The surface this nanobody covers is mostly β-strand, mixing aromatic, aliphatic and polar side chains, with loops and helices contributing the rest. It belongs to a DUF3303 domain-containing protein from Cytophagales. Nothing here has been measured: every structure and every effect on binding is a computed prediction.

Target: MDLHTFKQLHQTEQGIRLAQAGHHLADRAEHGCRLQLFAFGDFYAEVWRLVGEERVLFINPFQNPAQLQPWLEAVQLPGEWA

Starting nanobody: EVQLVESGGGLVQPGGSLTLSCAASGSISSIRLLAWYRQAPGKKRELVAGIVNGEETFYMDSVKGRFTISRDNAKNSVYLQMNSLRAEDTAVYYCAALERDDDGDLTFYWGQGTLVTVSS

Structure prediction before any mutation:
């Protein structure tokens, strides 16, 4: 499934497809929300949730690797560089 | 680009009510989240209530039943009706908008804030 087709799915179906075939890569927090990053085929998806709740607010699919920058900063901040 | 201007803050007694307004300018067709945040002295900014994709509302537990968020599309505005106010609701209240562009880039826009003081 390509990015264009995924974007046309209802949000509930997007979540089901990510749960079944997405690869969870990372978690981070932003502005009172929990974010989960998935790889799915040749694109990525962010799942935005309220902190303290399991309710999904929305899902943000994207393909440009430059949009991973906040995730790289959140995941790859070791105490010392290797 | 989105510009947000809050109004309606002030001094109110415990148990009182206030309505906050947020006027949006610029395009809001790409907005995924319209929300109110607040920041009390010495605390981190916290989410209060929001509207997802222009339709579905949510509230944090601390304000459920007391606060109501609403939107007026004709006026390009969002409101926060605050009832049964408590001293712990004292904070600077910020309107925020989360825009998603066609490429999936997300940008938060923030208003300047409006002060709400709940005191005897």

Numbering runs sequentially along each chain and follows no antibody scheme. Residues belong to the binder unless marked as the target's. Each mutant is built on, and compared with, the template, meaning the best design so far.

## Mutant 1: R32N+R100M+G104Y

With R32N+R100M+G104Y, predicted affinity falls sharply. In the template, R32 in CDR1 rests on target F58, while in CDR3, R100 hydrogen-bonds to target N60 and P61, and the G104 backbone to target N60. The mutant cannot be placed reliably on the target, so the damage is untraceable. The starting design stays.

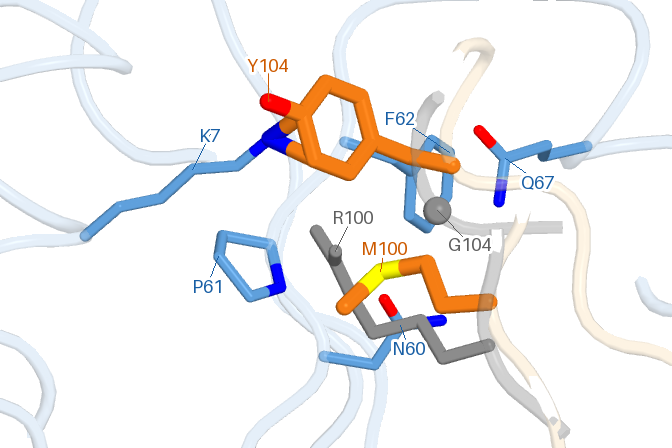
G104Y and R100M near target K7, N60 and P61, with old side chains gray, new ones orange and target residues blue. The close-ups each come from a single predicted structure, whose polar contacts are dashed; the text goes by what most predictions agree on, which may be fewer bonds.

## Mutant 2: F108W

The computed affinity of F108W is higher than the template's. This CDR3 position still lies against target H31 and W48, but tryptophan adds a hydrogen bond to target E30. Its ring NH, which phenylalanine lacks, plausibly explains the gain. This becomes the template.

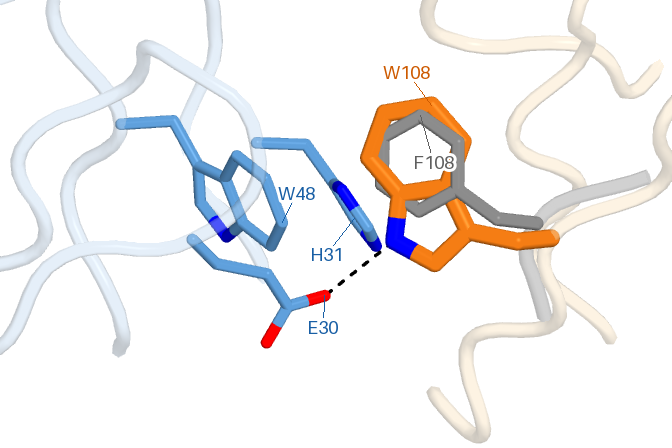
F108W beside target E30, H31 and W48.

## Mutant 3: L98R+D103F+L106F

L98R+D103F+L106F is predicted to bind far worse. Both CDR3 leucines normally sit against target W48, whereas D103 only grazes the target. No trustworthy complex emerges, though a charged arginine among aromatic rings is one suspect.

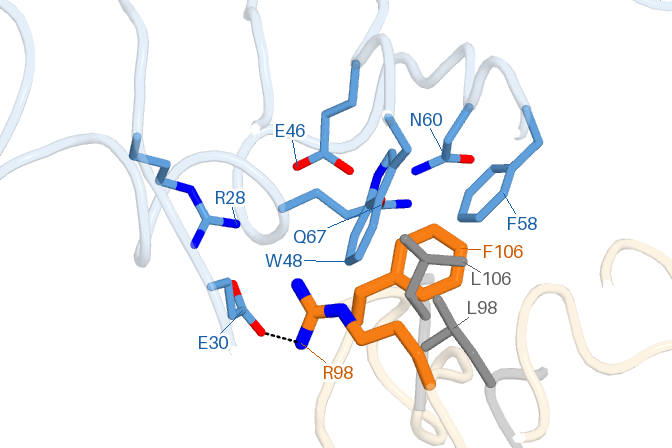
L98R and L106F near target W48, F58 and N60.

## Mutant 4: L98V

L98V is expected to bind much less tightly than the template. Leucine reaches target W48 and F58; valine, one carbon shorter, makes no lasting contact. W108 also loses its bond to target E30. Hydrophobicity without reach is apparently not enough.

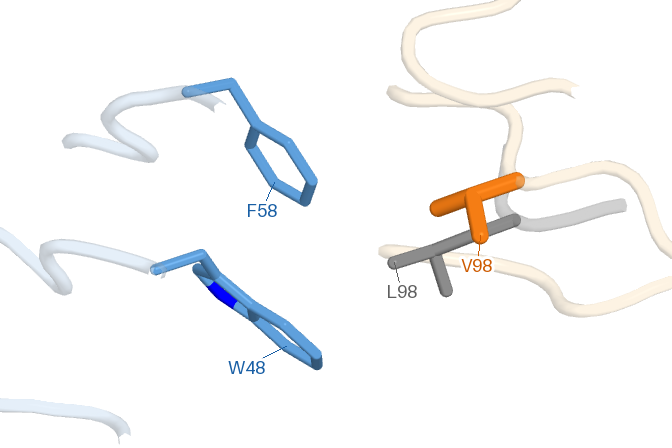
L98V with target W48 and F58.

## Mutant 5: L98I+L106P

Set against the template, L98I+L106P has far worse modelled binding. Isoleucine keeps the contacts with target W48 and F58. Proline gives up leucine's packing against target W48 and N60, and R100 loses its bond to the target P61 backbone, making proline the likelier culprit.

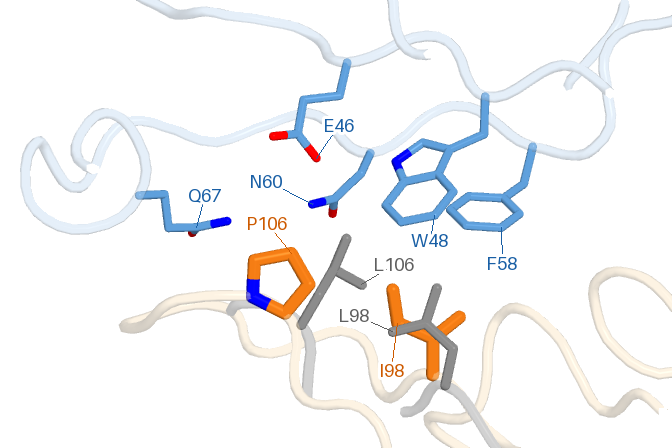
L106P and L98I near target W48, F58 and N60.

## Mutant 6: N53W+F58I

With N53W+F58I in CDR2, predicted affinity drops steeply. N53 only brushes the target, and tryptophan finds no stable partner. Binder I58 still touches target L50 and L57, as phenylalanine does. The contacts do not explain so large a loss.

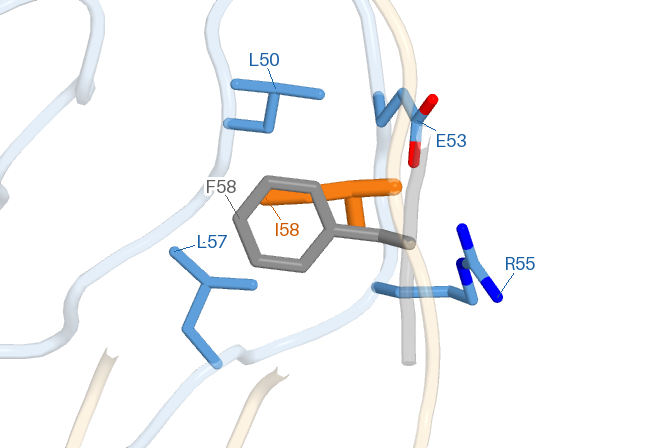
Binder F58I beside target L50 and L57.

## Mutant 7: V52Y+R100V+W108Q

Modelled affinity appears much lower for V52Y+R100V+W108Q. Y52 trades contact with target F58 for target R55, and V100 loses arginine's hydrogen bonds. Q108 bonds to target E30 and H31 but has no ring to lay against target H31 and W48. Any of these could contribute.

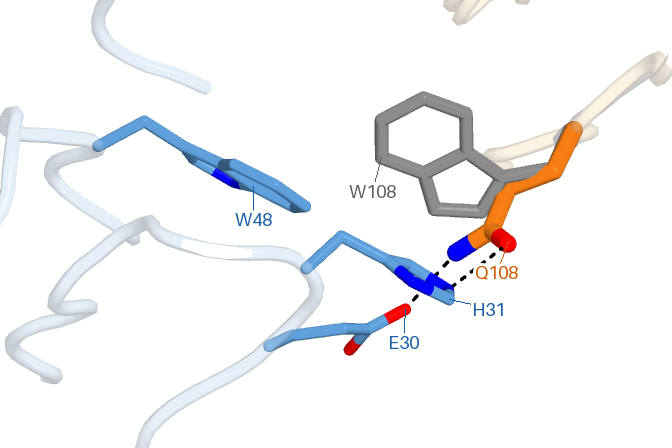
W108Q with target E30, H31 and W48.

## Mutant 8: D103E

D103E is predicted to bind about equally well. Either acid merely skims target F62 and Q67, so the extra carbon probably has little to act on. The template keeps D103.

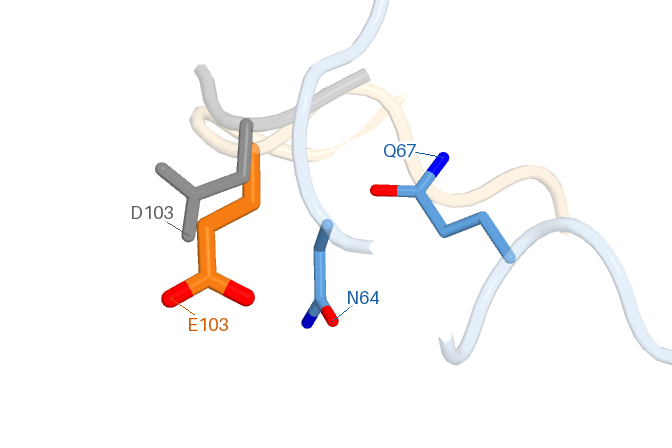
D103E near target N64 and Q67.

## Mutant 9: R32P+D105T

R32P+D105T is expected to bind more tightly. Proline keeps the contact with target F58, while T105 in CDR3 adds side-chain and backbone hydrogen bonds to target Q67. R100 loses its bond to target P61 but no longer sits near the like-charged target K7. The credit cannot be divided, and both mutations carry forward.

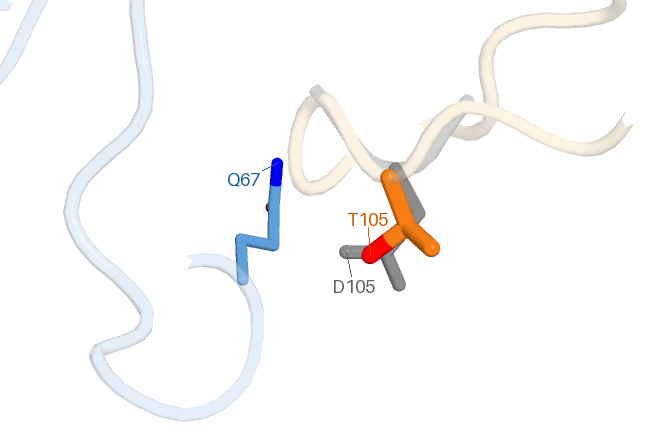
D105T beside target Q67.

## Mutant 10: L98I

Compared with the template, L98I has equivalent computed binding. Isoleucine reaches target W48 and F58, as valine does not, which strengthens the suspicion against proline in mutant 5. The template retains leucine.

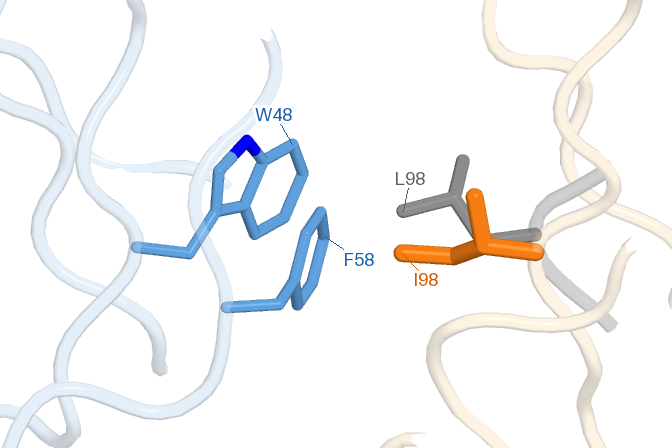
L98I with target W48 and F58.

## Mutant 11: I28L+T105D+W108F

With I28L+T105D+W108F, predicted affinity falls. Position 28 in CDR1 has no persistent contact either way. The two reversions remove hydrogen bonds to target Q67 and E30 and restore a charge at 105, so they are the more plausible cause.

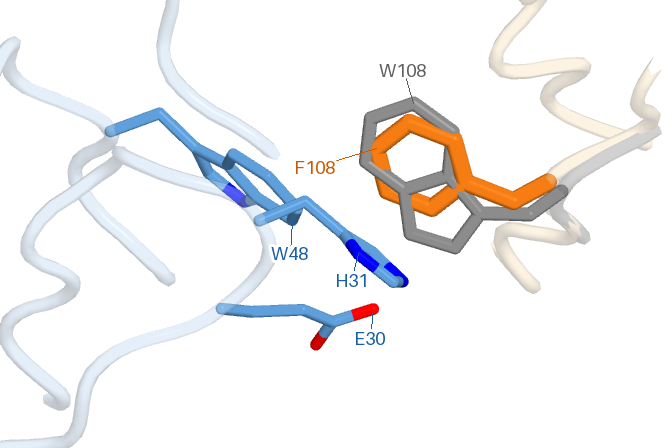
W108F near target E30, H31 and W48.

## Mutant 12: N53S+L98D+T105D

The computed affinity of N53S+L98D+T105D is far lower. No dependable bound structure is available to interpret. Aspartate is short and charged, however, and probably a poor substitute for the leucine lying against target W48 and F58.

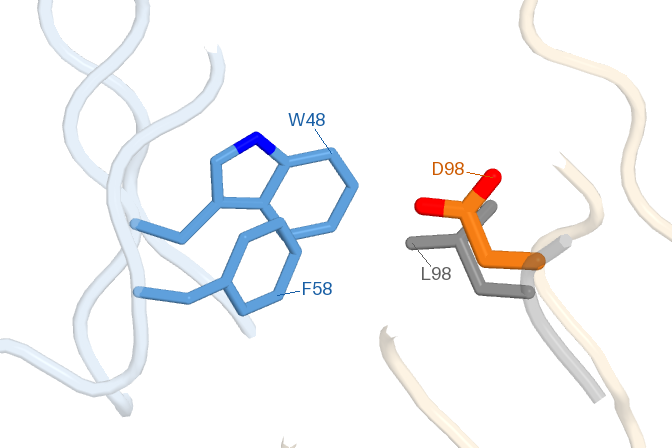
L98D with target W48 and F58.

## Mutant 13: P32I+E55D+T105V

P32I+E55D+T105V is predicted to bind better. I32 rests on target F58, V105 touches target Q67 without threonine's hydrogen bonds, and position 55 makes no lasting contact. In CDR2, N53 gains a bond to the target L57 backbone, and the T57 backbone one to target R55. These bonds or better hydrophobic packing may be responsible. All three mutations join the template.

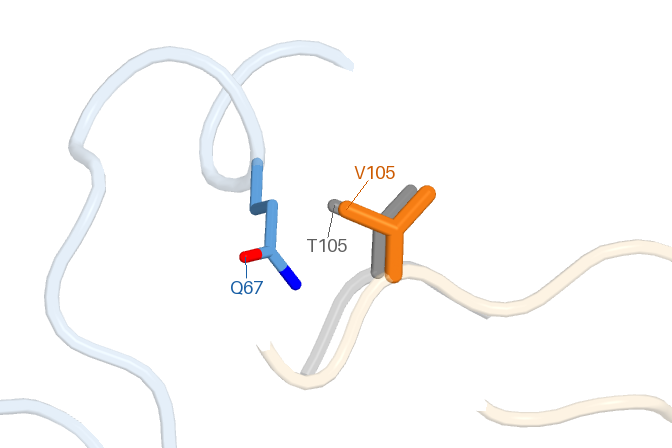
T105V beside target Q67.

## Mutant 14: F58R+L106V

F58R+L106V is expected to bind less tightly. Binder R58 forms a salt bridge with target E53, but leaves target L57 and approaches the positive target R55. V106 keeps target W48 while shifting from target N60 to target F58, and N53 loses its hydrogen bonds. The salt bridge seemingly cannot cover these costs.

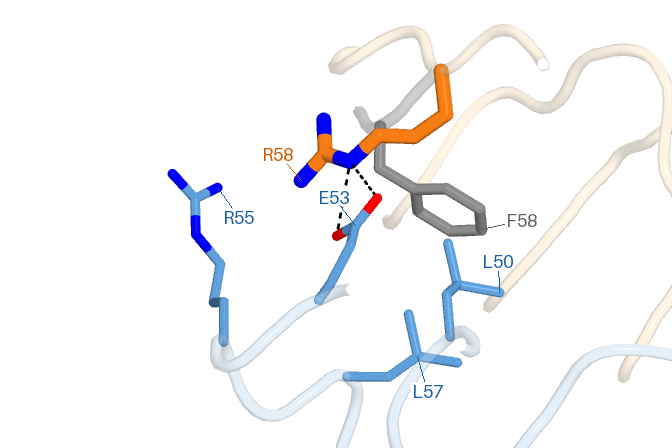
Binder F58R among target L50, E53, R55 and L57.

## Mutant 15: E56V+G104D

Weighed against the template, E56V+G104D has about the same modelled binding. V56 gives up a salt bridge to target R55, and neighbouring CDR2 hydrogen bonds disappear. D104 gains a salt bridge to target K7 and contact with target F62. The changes may cancel, and neither is kept.

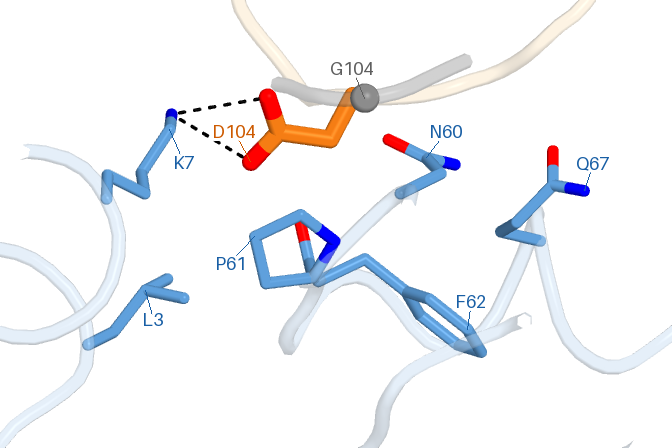
G104D near target K7, N60 and F62.

## Mutant 16: L33M

With L33M, predicted affinity stays about where it is. Methionine stretches from CDR1 to target F58, but V52 loses contact with that same ring, suggesting an even exchange. L33 remains.

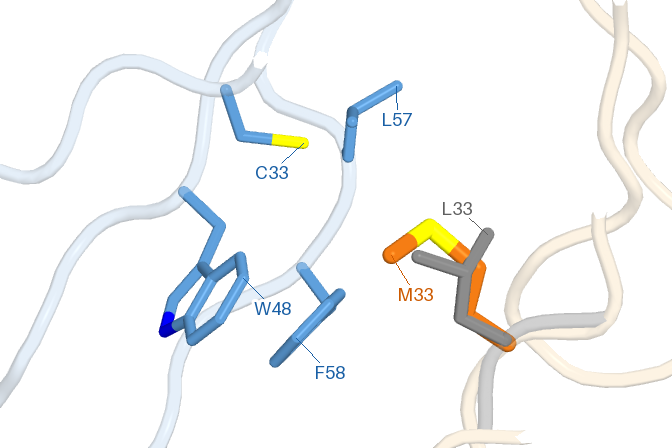
L33M near target W48, L57 and F58.

## Mutant 17: E56D+V105T

Computed affinity looks essentially unchanged for E56D+V105T. The shorter acid still pairs with target R55. Threonine hydrogen-bonds to target Q67, while N53 loses its bond to target L57. Either small, neutral side chain seems acceptable at 105, and the template stands.

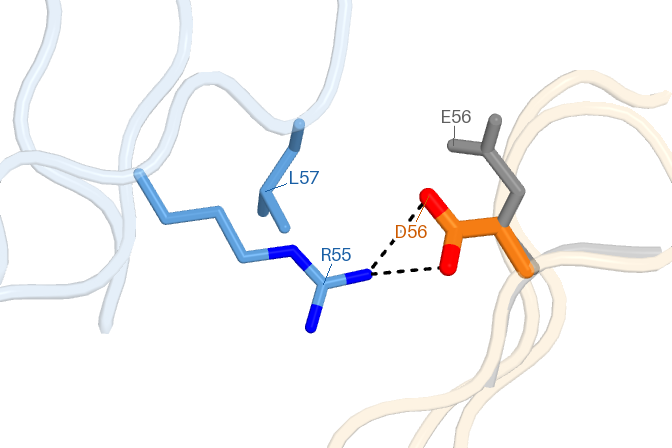
E56D beside target R55 and L57.

## Mutant 18: D102E+W108Y

D102E+W108Y is expected to bind more weakly. Position 102 holds target K7 through its backbone, a bond glutamate preserves. Y108 still lies against target H31 and W48 but touches target E30 without hydrogen-bonding, the likelier source of the loss.

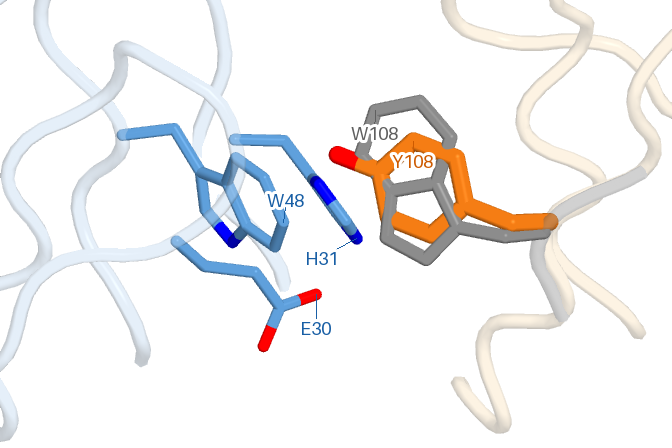
W108Y with target E30, H31 and W48.

## Mutant 19: S30N+I32P+L98V

Judged against the template, S30N+I32P+L98V has worse predicted binding. Position 30 has no stable contact, and P32 still meets target F58. As in mutant 4, V98 falls short of the target's rings and W108 loses its bond to target E30, probably accounting for part of the decline.

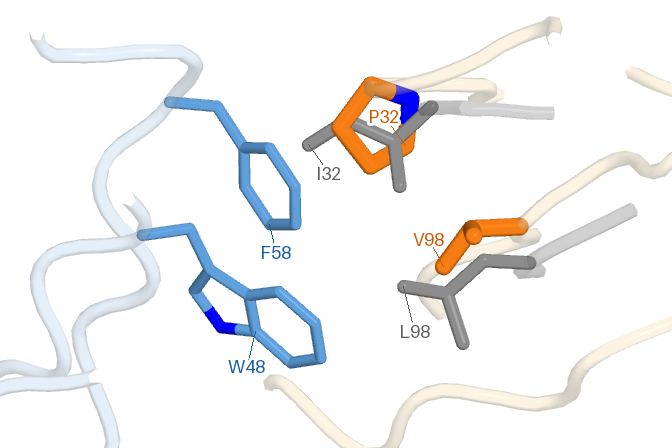
I32P and L98V near target W48 and F58.

## What the predictions favor

The best design is mutant 13, which differs from the start by R32I+E55D+D105V+F108W. It is predicted to bind far better than the start, with a confidently modelled interface.

Final nanobody: EVQLVESGGGLVQPGGSLTLSCAASGSISSIILLAWYRQAPGKKRELVAGIVNGDETFYMDSVKGRFTISRDNAKNSVYLQMNSLRAEDTAVYYCAALERDDDGVLTWYWGQGTLVTVSS

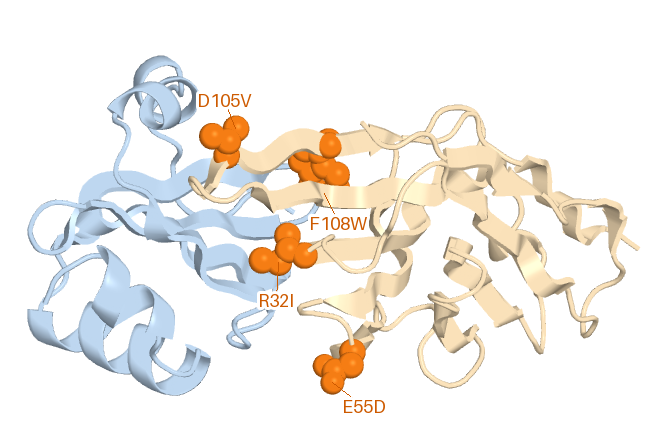
The final complex, with the target pale blue, the binder pale orange and side chains that differ from the start as orange spheres.

The predictions favor hydrophobic cover for target W48 and F58: leucine or isoleucine at 98, leucine at 106, and isoleucine at 32 in the best design. Position 108 does best with tryptophan, the only residue tried there that combines ring packing with a hydrogen bond to target E30. Framework Y37 and W110, never varied, also contact target H31.

In CDR2, the favored arrangement sets binder V52 and F58 against target L57, with an acid at 56 facing target R55. A small, neutral valine or threonine suits 105, beside target Q67.

The clearest thing to avoid is shortening 98 to valine. Charge at 98, proline at 106 and loss of the ring at binder 58 or 108 also accompany weaker predicted binding, although each appears only alongside other mutations.